Client: The target is a putative zinc-finger domain-containing protein from Actinomycetota, possibly just one domain of it: MTSFADDPCAKCEELLQPFLDRELNDAERVEAEAHLSLCSYCRKRYRFEEHLRRFVRQAVVEEMAPELKARLAALRTPLF

The starting antibody Fv, numbered sequentially along each chain, is: VH: DVQLQESGPGLVKPSQSLSLTCSVTGYSITSGSVWNWIRQFPGNKLEWMGYIYFTGSTRYNPSLKNRVSITRDTSKNQFFLKLNSVTAEDTARYYCTRLVFTFMYWGQGTLVTVSA VL: DIVMTQSQKFMSTSVGDRVSITCKASQNIDDDLAWYQQKPGQSPKLLIYSASTRNTGVPDRFTGSGSGTDFTLTINNMKSEDLADYFCQQSDEKPWTFGAGTKLELK

Predicted complex (target, then binder):
């Protein structure tokens, strides 16, 4: 198990998917956000994955009924 | 609501040390974030001086030639700037800031004049 | 150190104009660029991050563009409340560095 103290970038990579899924507990989220403040590489990794997820979501939403599309848009909040 | 407030002497003599305090309310400086000192010279030029991370580790701008140190008192929720061997060129408005991801939050700034 | 250059120190403008403020980095910084607005007697306020993303509460007349080394902040339909100093800042590499600023003045 990787810790932020031992290898911050490796830990940040491990937390990427749970971070974007909004499943991190408060301590994990705070540590990830603090590392993202300092590390341009990790910020770019997270932004790329977040943009990819938006692209996939938009393709799926364009095939949905209008009311479901509106509900999903109302729930979605940009992370970056 | 998180607030940052700078305090310290406004006038410092050349060759002495400049010491400033940032008092933080609404968030513990050990719970997260990057805690910075940034100064603004006459003529508006901004310079990042360094930070203390929420874990206590520090990083400094090499341009300050090891004259800078940043420390904290976690029991008072404060962090400090010390700048040694000051000259008139260190006259500036000094800000403490909180960096959360890409969002920088600034205190009001305090003017420090270095004059004989 | 990455040098951030804002070639225009002053720009005269009128209400309603489209104003473009430029910033050039001395090396590629991808999109690790922020724009700040500073009004007299106030601390800087974040307008744009990641080169083109507006901060919450920033009017859509402010747009950021560019990547790599050349960046632009554009104000469409300039308003009197937009008269301020504007600074770019890179966050790609420490030490983090700022441009010298561009002051918008009313003509």
């Amino acid at each position: 198990m990787t810790s932020f103290a031992d290898d911050p970038c490796a830990k940040c990579e491990e937390l990427l998917q749970p971070f974007l899924d909004r499943e991190l507990n408060d301590a994990e989220r705070v540590e990830a956000e603090a590392h993202l403040s300092l590390c341009s590489y990790c910020r770019k990794r997270y932004r790329f994955e977040e943009h990819l997820r938006r692209f996939v979501r938009q393709a799926v939403v364009e095939e949905m009924a209008p009311e479901l599309k509106a509900r999903l848009a109302a729930l979605r909040t940009p992370l970056f | 609501d998180v607030q940052l407030q700078e305090s310290g002497p406004g006038l410092v003599k050349p060759s002495q040390s400049l010491s400033l305090t940032c008092s933080v309310t609404g968030y513990s400086i050990t719970s997260g974030s990057v805690w910075n000192w940034i100064r603004q010279f006459p003529g508006n030029k901004l310079e990042w001086m360094g930070y203390i991370y929420f874990t206590g580790s520090t990083r400094y701008n090499p341009s300050l030639k090891n004259r800078v140190s940043i420390t904290r008192d976690t029991s008072k929720n404060q962090f400090f700037l010390k700048l040694n061997s000051v000259t008139a060129e260190d006259t500036a408005r000094y800000y403490c800031t909180r960096l959360v991801f890409t969002f920088m939050y600034w205190g009001q700034g305090t003017l420090v004049t270095v004059s004989a | 150190d990455i040098v951030m250059t804002q070639s225009q120190k002053f720009m005269s403008t009128s209400v309603g104009d489209r104003v473009s403020i430029t910033c050039k980095a001395s090396q590629n910084i991808d999109d690790d660029l922020a724009w700040y607005q500073q009004k007299p007697g106030q601390s800087p306020k974040l307008l744009i991050y990641s080169a083109s993303t507006r901060n919450t509460g920033v009017p859509d007349r402010f747009t950021g563009s560019g990547s790599g080394t050349d960046f632009t902040l554009t104000i469409n339909n300039m308003k009197s409340e937009d008269l301020a100093d504007y600074f770019c800042q890179q966050s790609d590499e420490k030490p983090w560095t700022f441009g010298a600023g561009t002051k918008l003045e009313l003509k």

Consultant: All structures and binding effects here are model predictions, not experimental findings.

Client: The first round combines VH F101N/T102Q with VL S91E. In CDR-H3, F101 lies against target L36 and R43 and makes a backbone hydrogen bond to S37, while T102 grazes R43. The backbone of VL S91 hydrogen-bonds to R43. I say this set would impair recognition. True?

Consultant: True, recognition is predicted to suffer, and no reliable bound arrangement emerges. Losing the hydrophobic ring may matter, but the three substitutions can't be judged separately. The starting design remains the parent.

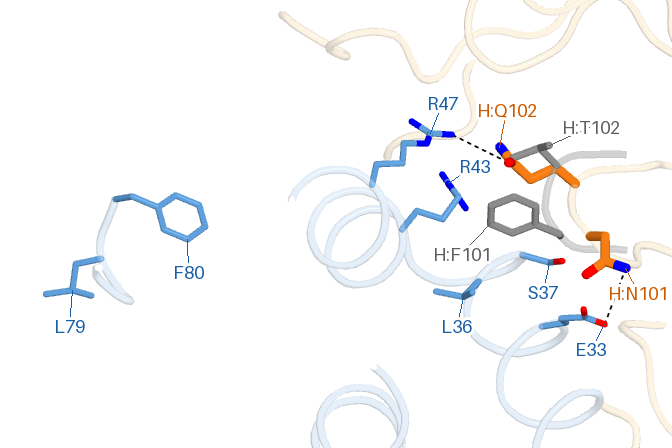
VH F101N/T102Q near target L36, S37 and R43, with old side chains gray, new ones orange and target residues blue. Here and below, any dashes link polar atoms that lie close in one sampled model; only those that persist from model to model count as bonds in the text.

Client: VH Y51, in CDR-H2, rests against target L38. What outcome do you expect for Y51M relative to the parent?

Consultant: Binding is likely impaired, and the model can't place the binder with confidence. Methionine is hydrophobic, but its flexible chain may support the leucine less well than a flat ring does. Y51 stays.

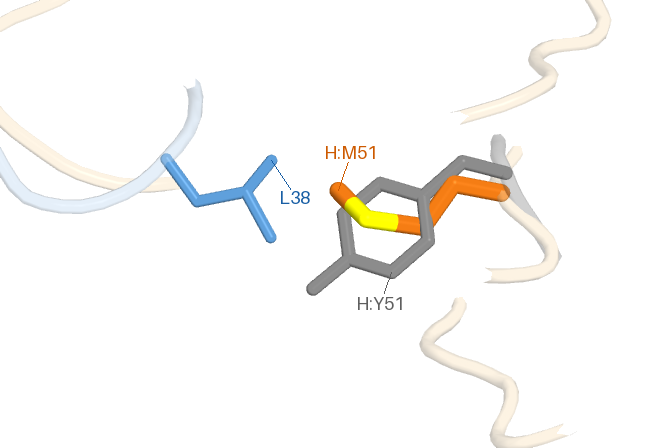
VH Y51M beside target L38.

Client: VH G32 skims target V30, VH F54 contacts E31 and A34, and VH L99 contacts S37. What's the likely effect of G32K/F54L/L99W?

Consultant: Likely a large loss in binding, with no dependable pose. Two positions grow bulkier and another loses its ring, so crowding or lost packing could be responsible. None is kept.

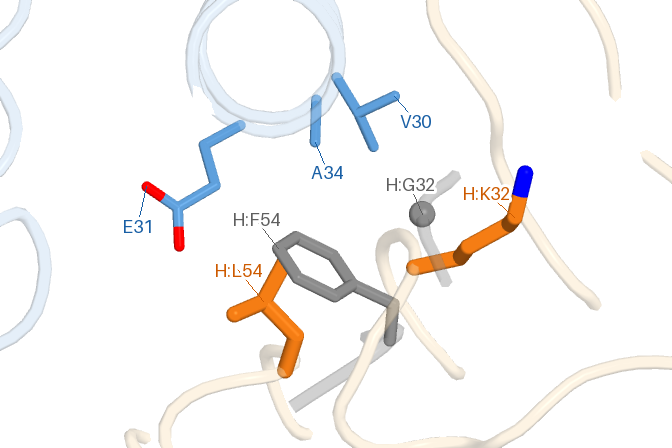
VH G32K/F54L with target V30, E31 and A34.

Client: Back to the VH tyrosine on target L38. Will Y51E let the binder engage more strongly?

Consultant: No, far less strongly, by prediction, and the binding geometry is uncertain. A carboxylate is costly to bury against leucine, which probably adds to the loss of the ring. The parent stands.

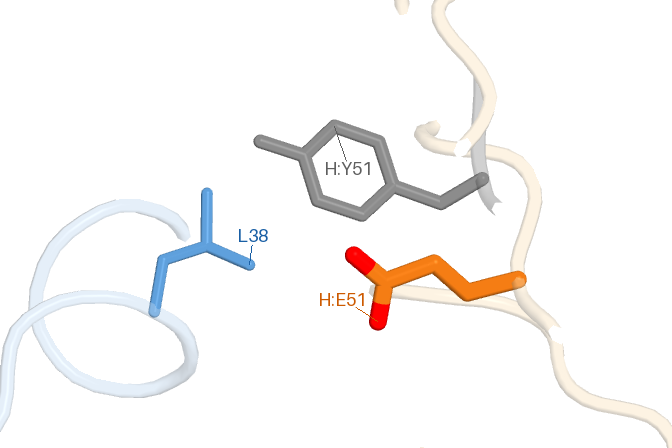
VH Y51E next to target L38.

Client: VL D32 forms salt bridges with target R43 and K44, and VL S50 brushes R47. VL D92 pairs with K44 and makes a backbone hydrogen bond to S40. Were the binder to carry D32Y/S50D/D92E, how would it fare?

Consultant: Likely far worse than the parent, with no trustworthy complex to inspect. Removing an acid that faces these basic residues is a plausible cause, though it isn't isolated. The set is dropped.

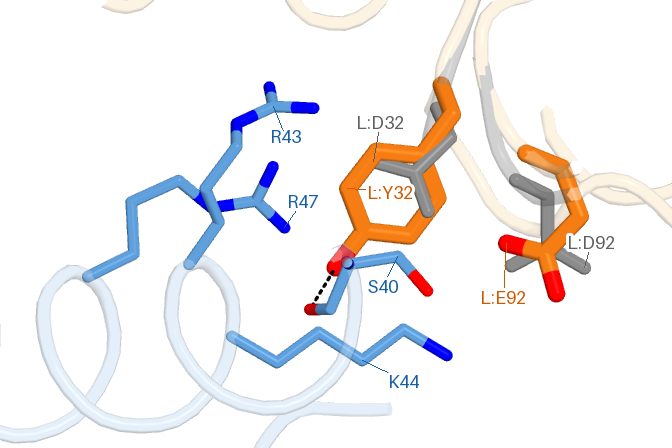
VL D32Y/D92E with target S40, R43, K44 and R47.

Client: VH V100, in CDR-H3, only just reaches target E33 and S37. Suppose I claim V100T would impair recognition. True?

Consultant: True, the prediction is weaker recognition, without a settled pose. Threonine is nearly valine's shape, and such light contacts don't explain the loss. We keep the parent.

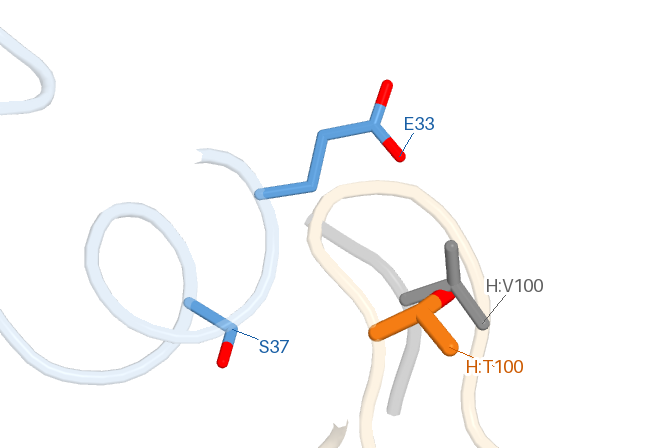
VH V100T near target E33 and S37.

Client: VH Y27, in CDR-H1, grazes target V30. Give me the expected outcome of Y27F.

Consultant: Likely comparable to the parent. F27 settles against V30, and VH V100 against E33, without a net benefit. The tyrosine hydroxyl seems to matter little here, and the substitution isn't adopted.

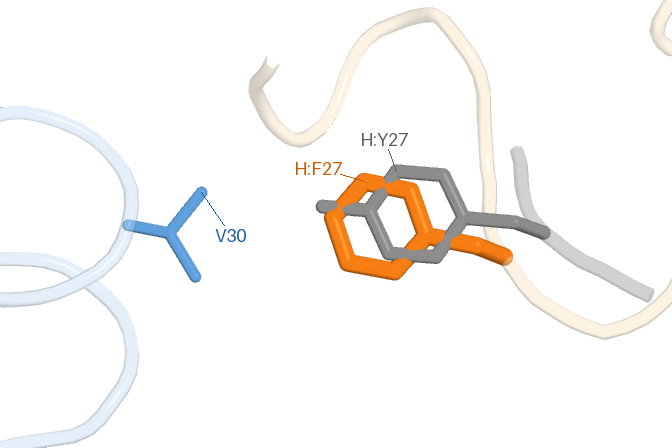
VH Y27F beside target V30.

Client: VL D31, in CDR-L1, has a salt bridge with target R47. What's the likely effect of D31F?

Consultant: Likely a gain in binding. F31 lies against R47, and VH F101 picks up E33, although VL D32 loses its bridge to K44. An aromatic face can cover arginine's aliphatic stem or its flat charged group, which may be worth more than an exposed ion pair. This becomes the parent.

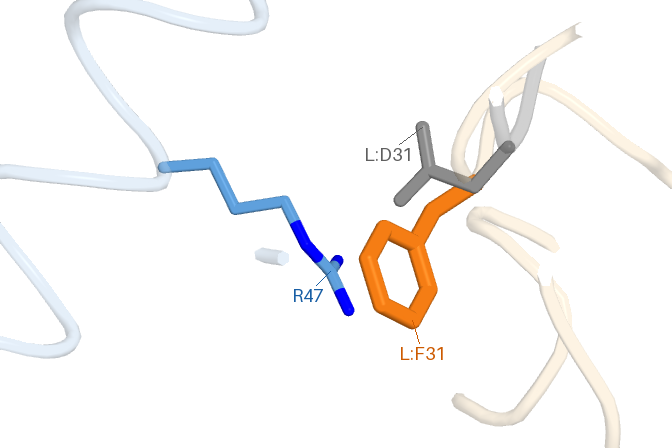
VL D31F with target R47.

Client: In this parent, VH F101 contacts target E33 and L36 and keeps its backbone bond to S37. Will F101H make the binder engage more strongly?

Consultant: No, it is expected to engage less strongly. H101 retains those contacts, reaches L79 and F80, and hydrogen-bonds to the L79 backbone. VL D30 and D32 also gain salt bridges to R47, and VL Y49 bonds to the P78 backbone. These additions don't explain a loss; perhaps a polar ring suits the hydrophobic surroundings poorly. F101 stays.

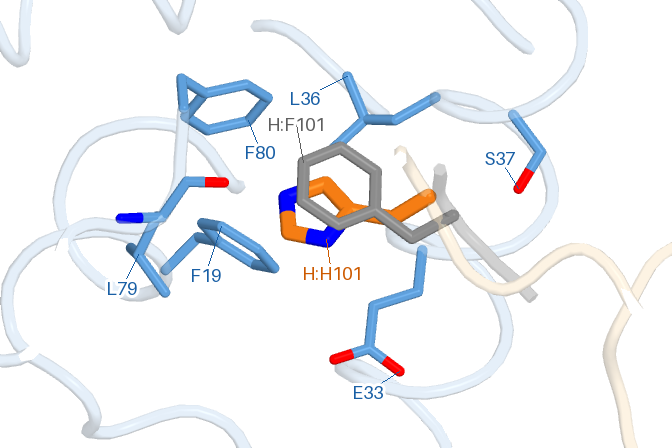
VH F101H among target E33, L36, S37, L79 and F80.

Client: Were the binder to carry VH Y51S, replacing the ring that meets target L38, how would it fare?

Consultant: Likely far worse than the parent. S51 makes no lasting target contact, and nearby VH Y53 loses both its packing on A34 and its hydrogen bond to the H35 backbone. VL D32 gains a bridge to R47, evidently too little to compensate. The large ring may also help position its neighbour, and we retain it.

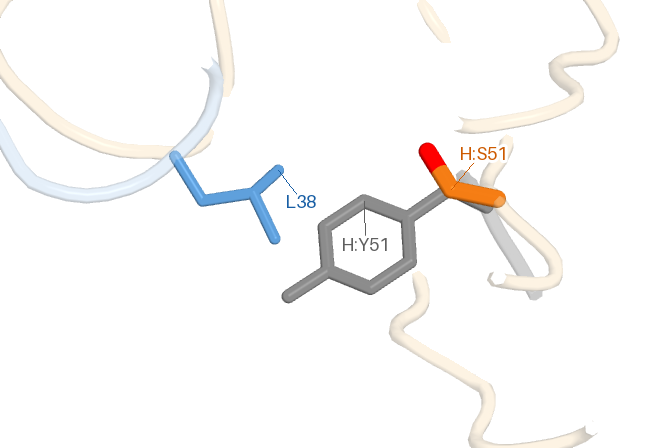
VH Y51S beside target L38.

Client: VL D32 now pairs with target R43. My statement is that D32E would impair recognition. True?

Consultant: Not true; recognition is predicted to improve. E32 keeps the R43 salt bridge and also rests against S40. The extra methylene probably lets the same charge sit more comfortably while adding contact. D32E joins D31F in the parent.

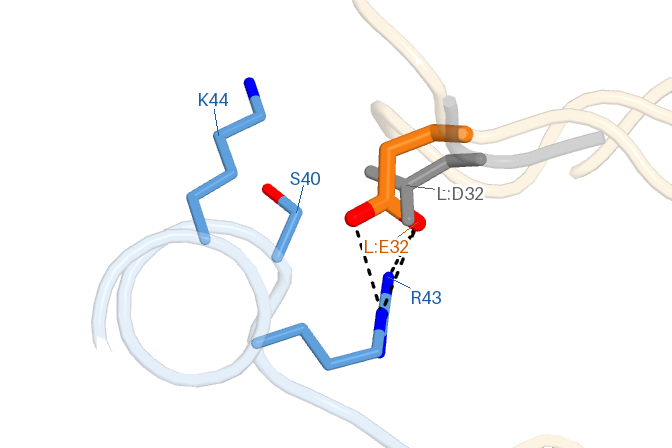
VL D32E with target S40, R43 and K44.

Client: VL S50, in CDR-L2, lightly touches target R47. How should S50K compare with the parent?

Consultant: Binding is likely impaired. K50 presses against R47, bringing two positive charges together, and that repulsion is the probable cost. VH F101 also loses contact with R43. New contacts from VH F54 to V30 and E31, and a bridge from VL E32 to R47, don't make up for it. S50 stays.

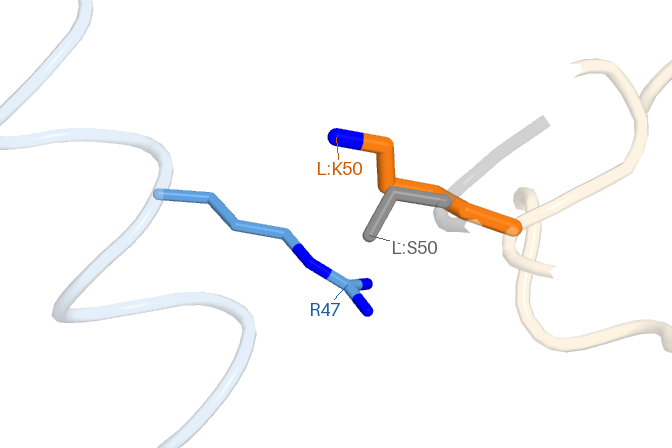
VL S50K next to target R47.

Client: VL W96, in CDR-L3, sits against target L38. What's the likely effect of W96F?

Consultant: Likely a loss in binding. F96 no longer meets L38 and merely brushes S37. The smaller ring seems unable to fill the space beside the leucine, so tryptophan remains.

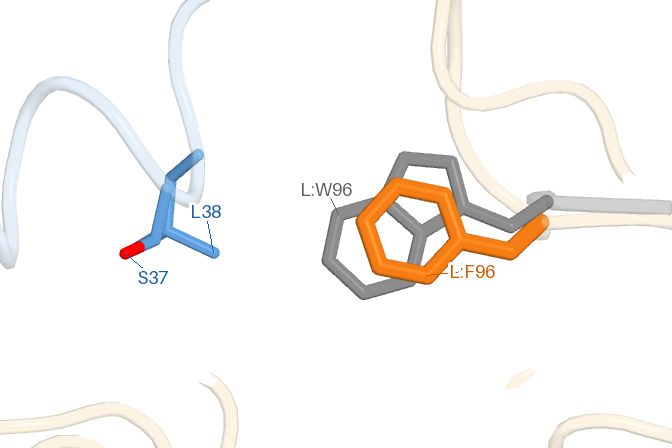
VL W96F with target S37 and L38.

Client: VL S91 hydrogen-bonds to target R43 through its backbone. Will S91R give stronger engagement?

Consultant: No, about the same strength is predicted. The bond survives, presumably because it doesn't need the side chain. VH Y53 gains a hydrogen bond to the A34 backbone, while VH F101 loses contact with R43. The parent is unchanged.

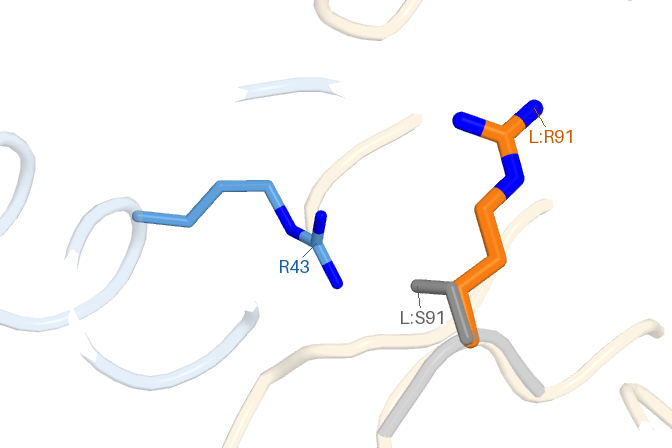
VL S91R near target R43.

Client: And were the binder to carry VH Y51N, in place of the tyrosine against target L38?

Consultant: It would likely fare far worse than the parent. N51 hardly reaches L38, even though VH V34 gains contact with A34, and VH F54 with V30 and E31. A short polar amide apparently can't replace the ring's broad surface. Y51 is kept.

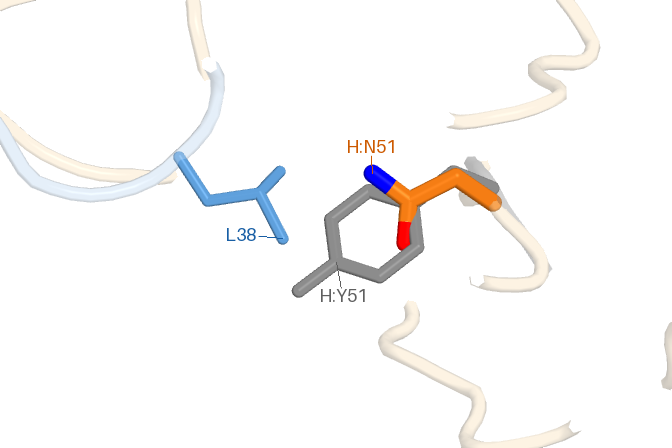
VH Y51N beside target L38.

Client: Here VH V100 contacts target E33. VH F101 contacts L36, R43 and F80, with its backbone bond to S37, while VH F103 has no consistent target contact. I propose that V100K/F101L/F103V would impair recognition. True?

Consultant: Not true; the model predicts improved recognition. K100 only skims E33 and S37, and V103 makes no lasting contact. L101 lies against E33 and L36 and keeps the S37 bond, and VH F54 gains E31. Leucine preserves hydrophobic character, and lysine may suit the nearby acid, but no single substitution can take the credit. All three enter the parent.

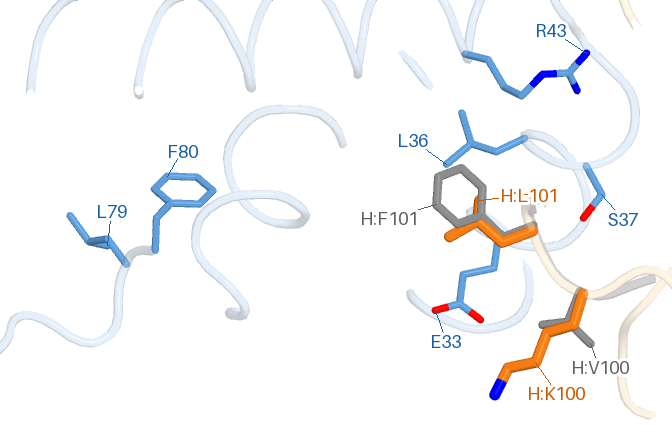
VH V100K/F101L with target E33, L36, S37 and R43.

Client: VH G32 grazes target V30, VH K100 skims E33 and S37, and VH L101 contacts E33 and L36 while bonding to S37. What outcome do you expect for G32W/K100Y/L101Q?

Consultant: Binding is likely much impaired, and no convincing pose is found. Bulk in place of glycine or a polar group beside L36 could each hurt, but their effects can't be separated from K100Y. The parent stands.

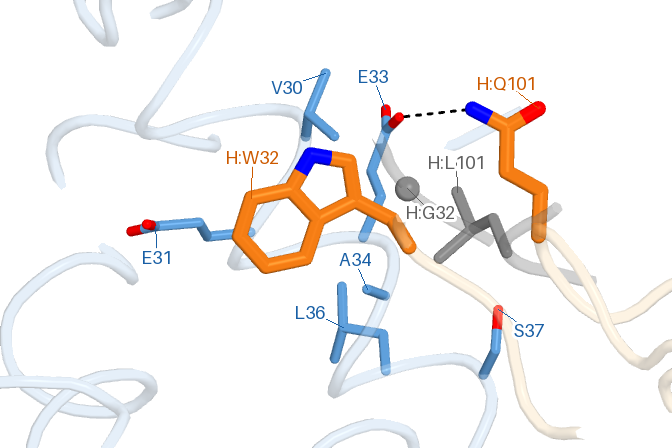
VH G32W/L101Q near target V30, E33, L36 and S37.

Client: VH Y51 rests on target L38, VH T102 brushes R43, and VL S52 brushes R47. What's the likely effect of VH Y51Q/T102Q with VL S52G?

Consultant: Likely a large loss in binding. Q51 scarcely meets L38 and G52 has no stable contact. VL W96 loses L38 too, and VL K94 loses its hydrogen bond to that residue's backbone. Meanwhile, VH Q102 reaches R43 and F80, VH K100 forms a salt bridge with E33, and VH F54 gains V30. Given the earlier single substitutions, Y51Q is the main suspect, though it isn't isolated. The set is dropped.

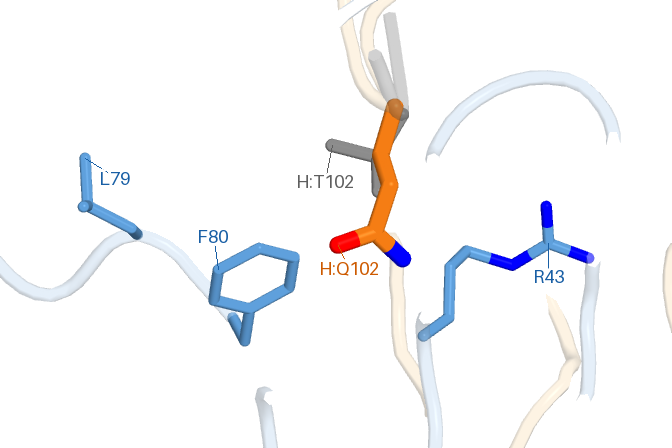
VH T102Q with target R43, L79 and F80.

Client: Which design is best overall?

Consultant: The one carrying VH V100K/F101L/F103V and VL D31F/D32E. It is predicted to bind far better than the start, with a confidently modelled interface: VH: DVQLQESGPGLVKPSQSLSLTCSVTGYSITSGSVWNWIRQFPGNKLEWMGYIYFTGSTRYNPSLKNRVSITRDTSKNQFFLKLNSVTAEDTARYYCTRLKLTVMYWGQGTLVTVSA VL: DIVMTQSQKFMSTSVGDRVSITCKASQNIDFELAWYQQKPGQSPKLLIYSASTRNTGVPDRFTGSGSGTDFTLTINNMKSEDLADYFCQQSDEKPWTFGAGTKLELK

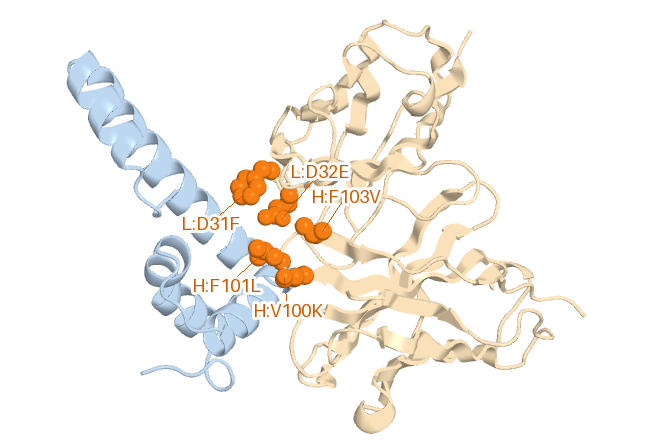
The whole final complex, with the target pale blue, the binder pale orange and side chains that differ from the start as orange spheres.

Client: So what does this target want from a binder?

Consultant: The predictions favor a hydrophobic, largely aromatic enclosure for L38 on the target's helical surface. VH V34, Y51 and Y53 and VL W96 form it, and VL K94 bonds to the L38 backbone. Every replacement tried for Y51 lowers predicted binding, as does shrinking W96 to phenylalanine.

Alongside, VH Y53 bonds to the A34 and H35 backbone, VH F54 covers E31 and A34, and VH L99 meets S37. At VH 101, the predictions favor leucine or phenylalanine against L36, with the backbone bond to S37 intact.

For the target's basic patch, they favor acids plus an aromatic ring: VL E32 pairs with R43, VL D30 and D92 with K44, and VL F31 covers K44 and R47. Backbone bonds from VL S91 to R43 and VL D92 to S40 complete it.

They argue against small or polar residues at VH 51, polar residues at VH 101, and a positive charge at VL 50 beside R47. Extra contacts at the edges don't appear to repay those costs.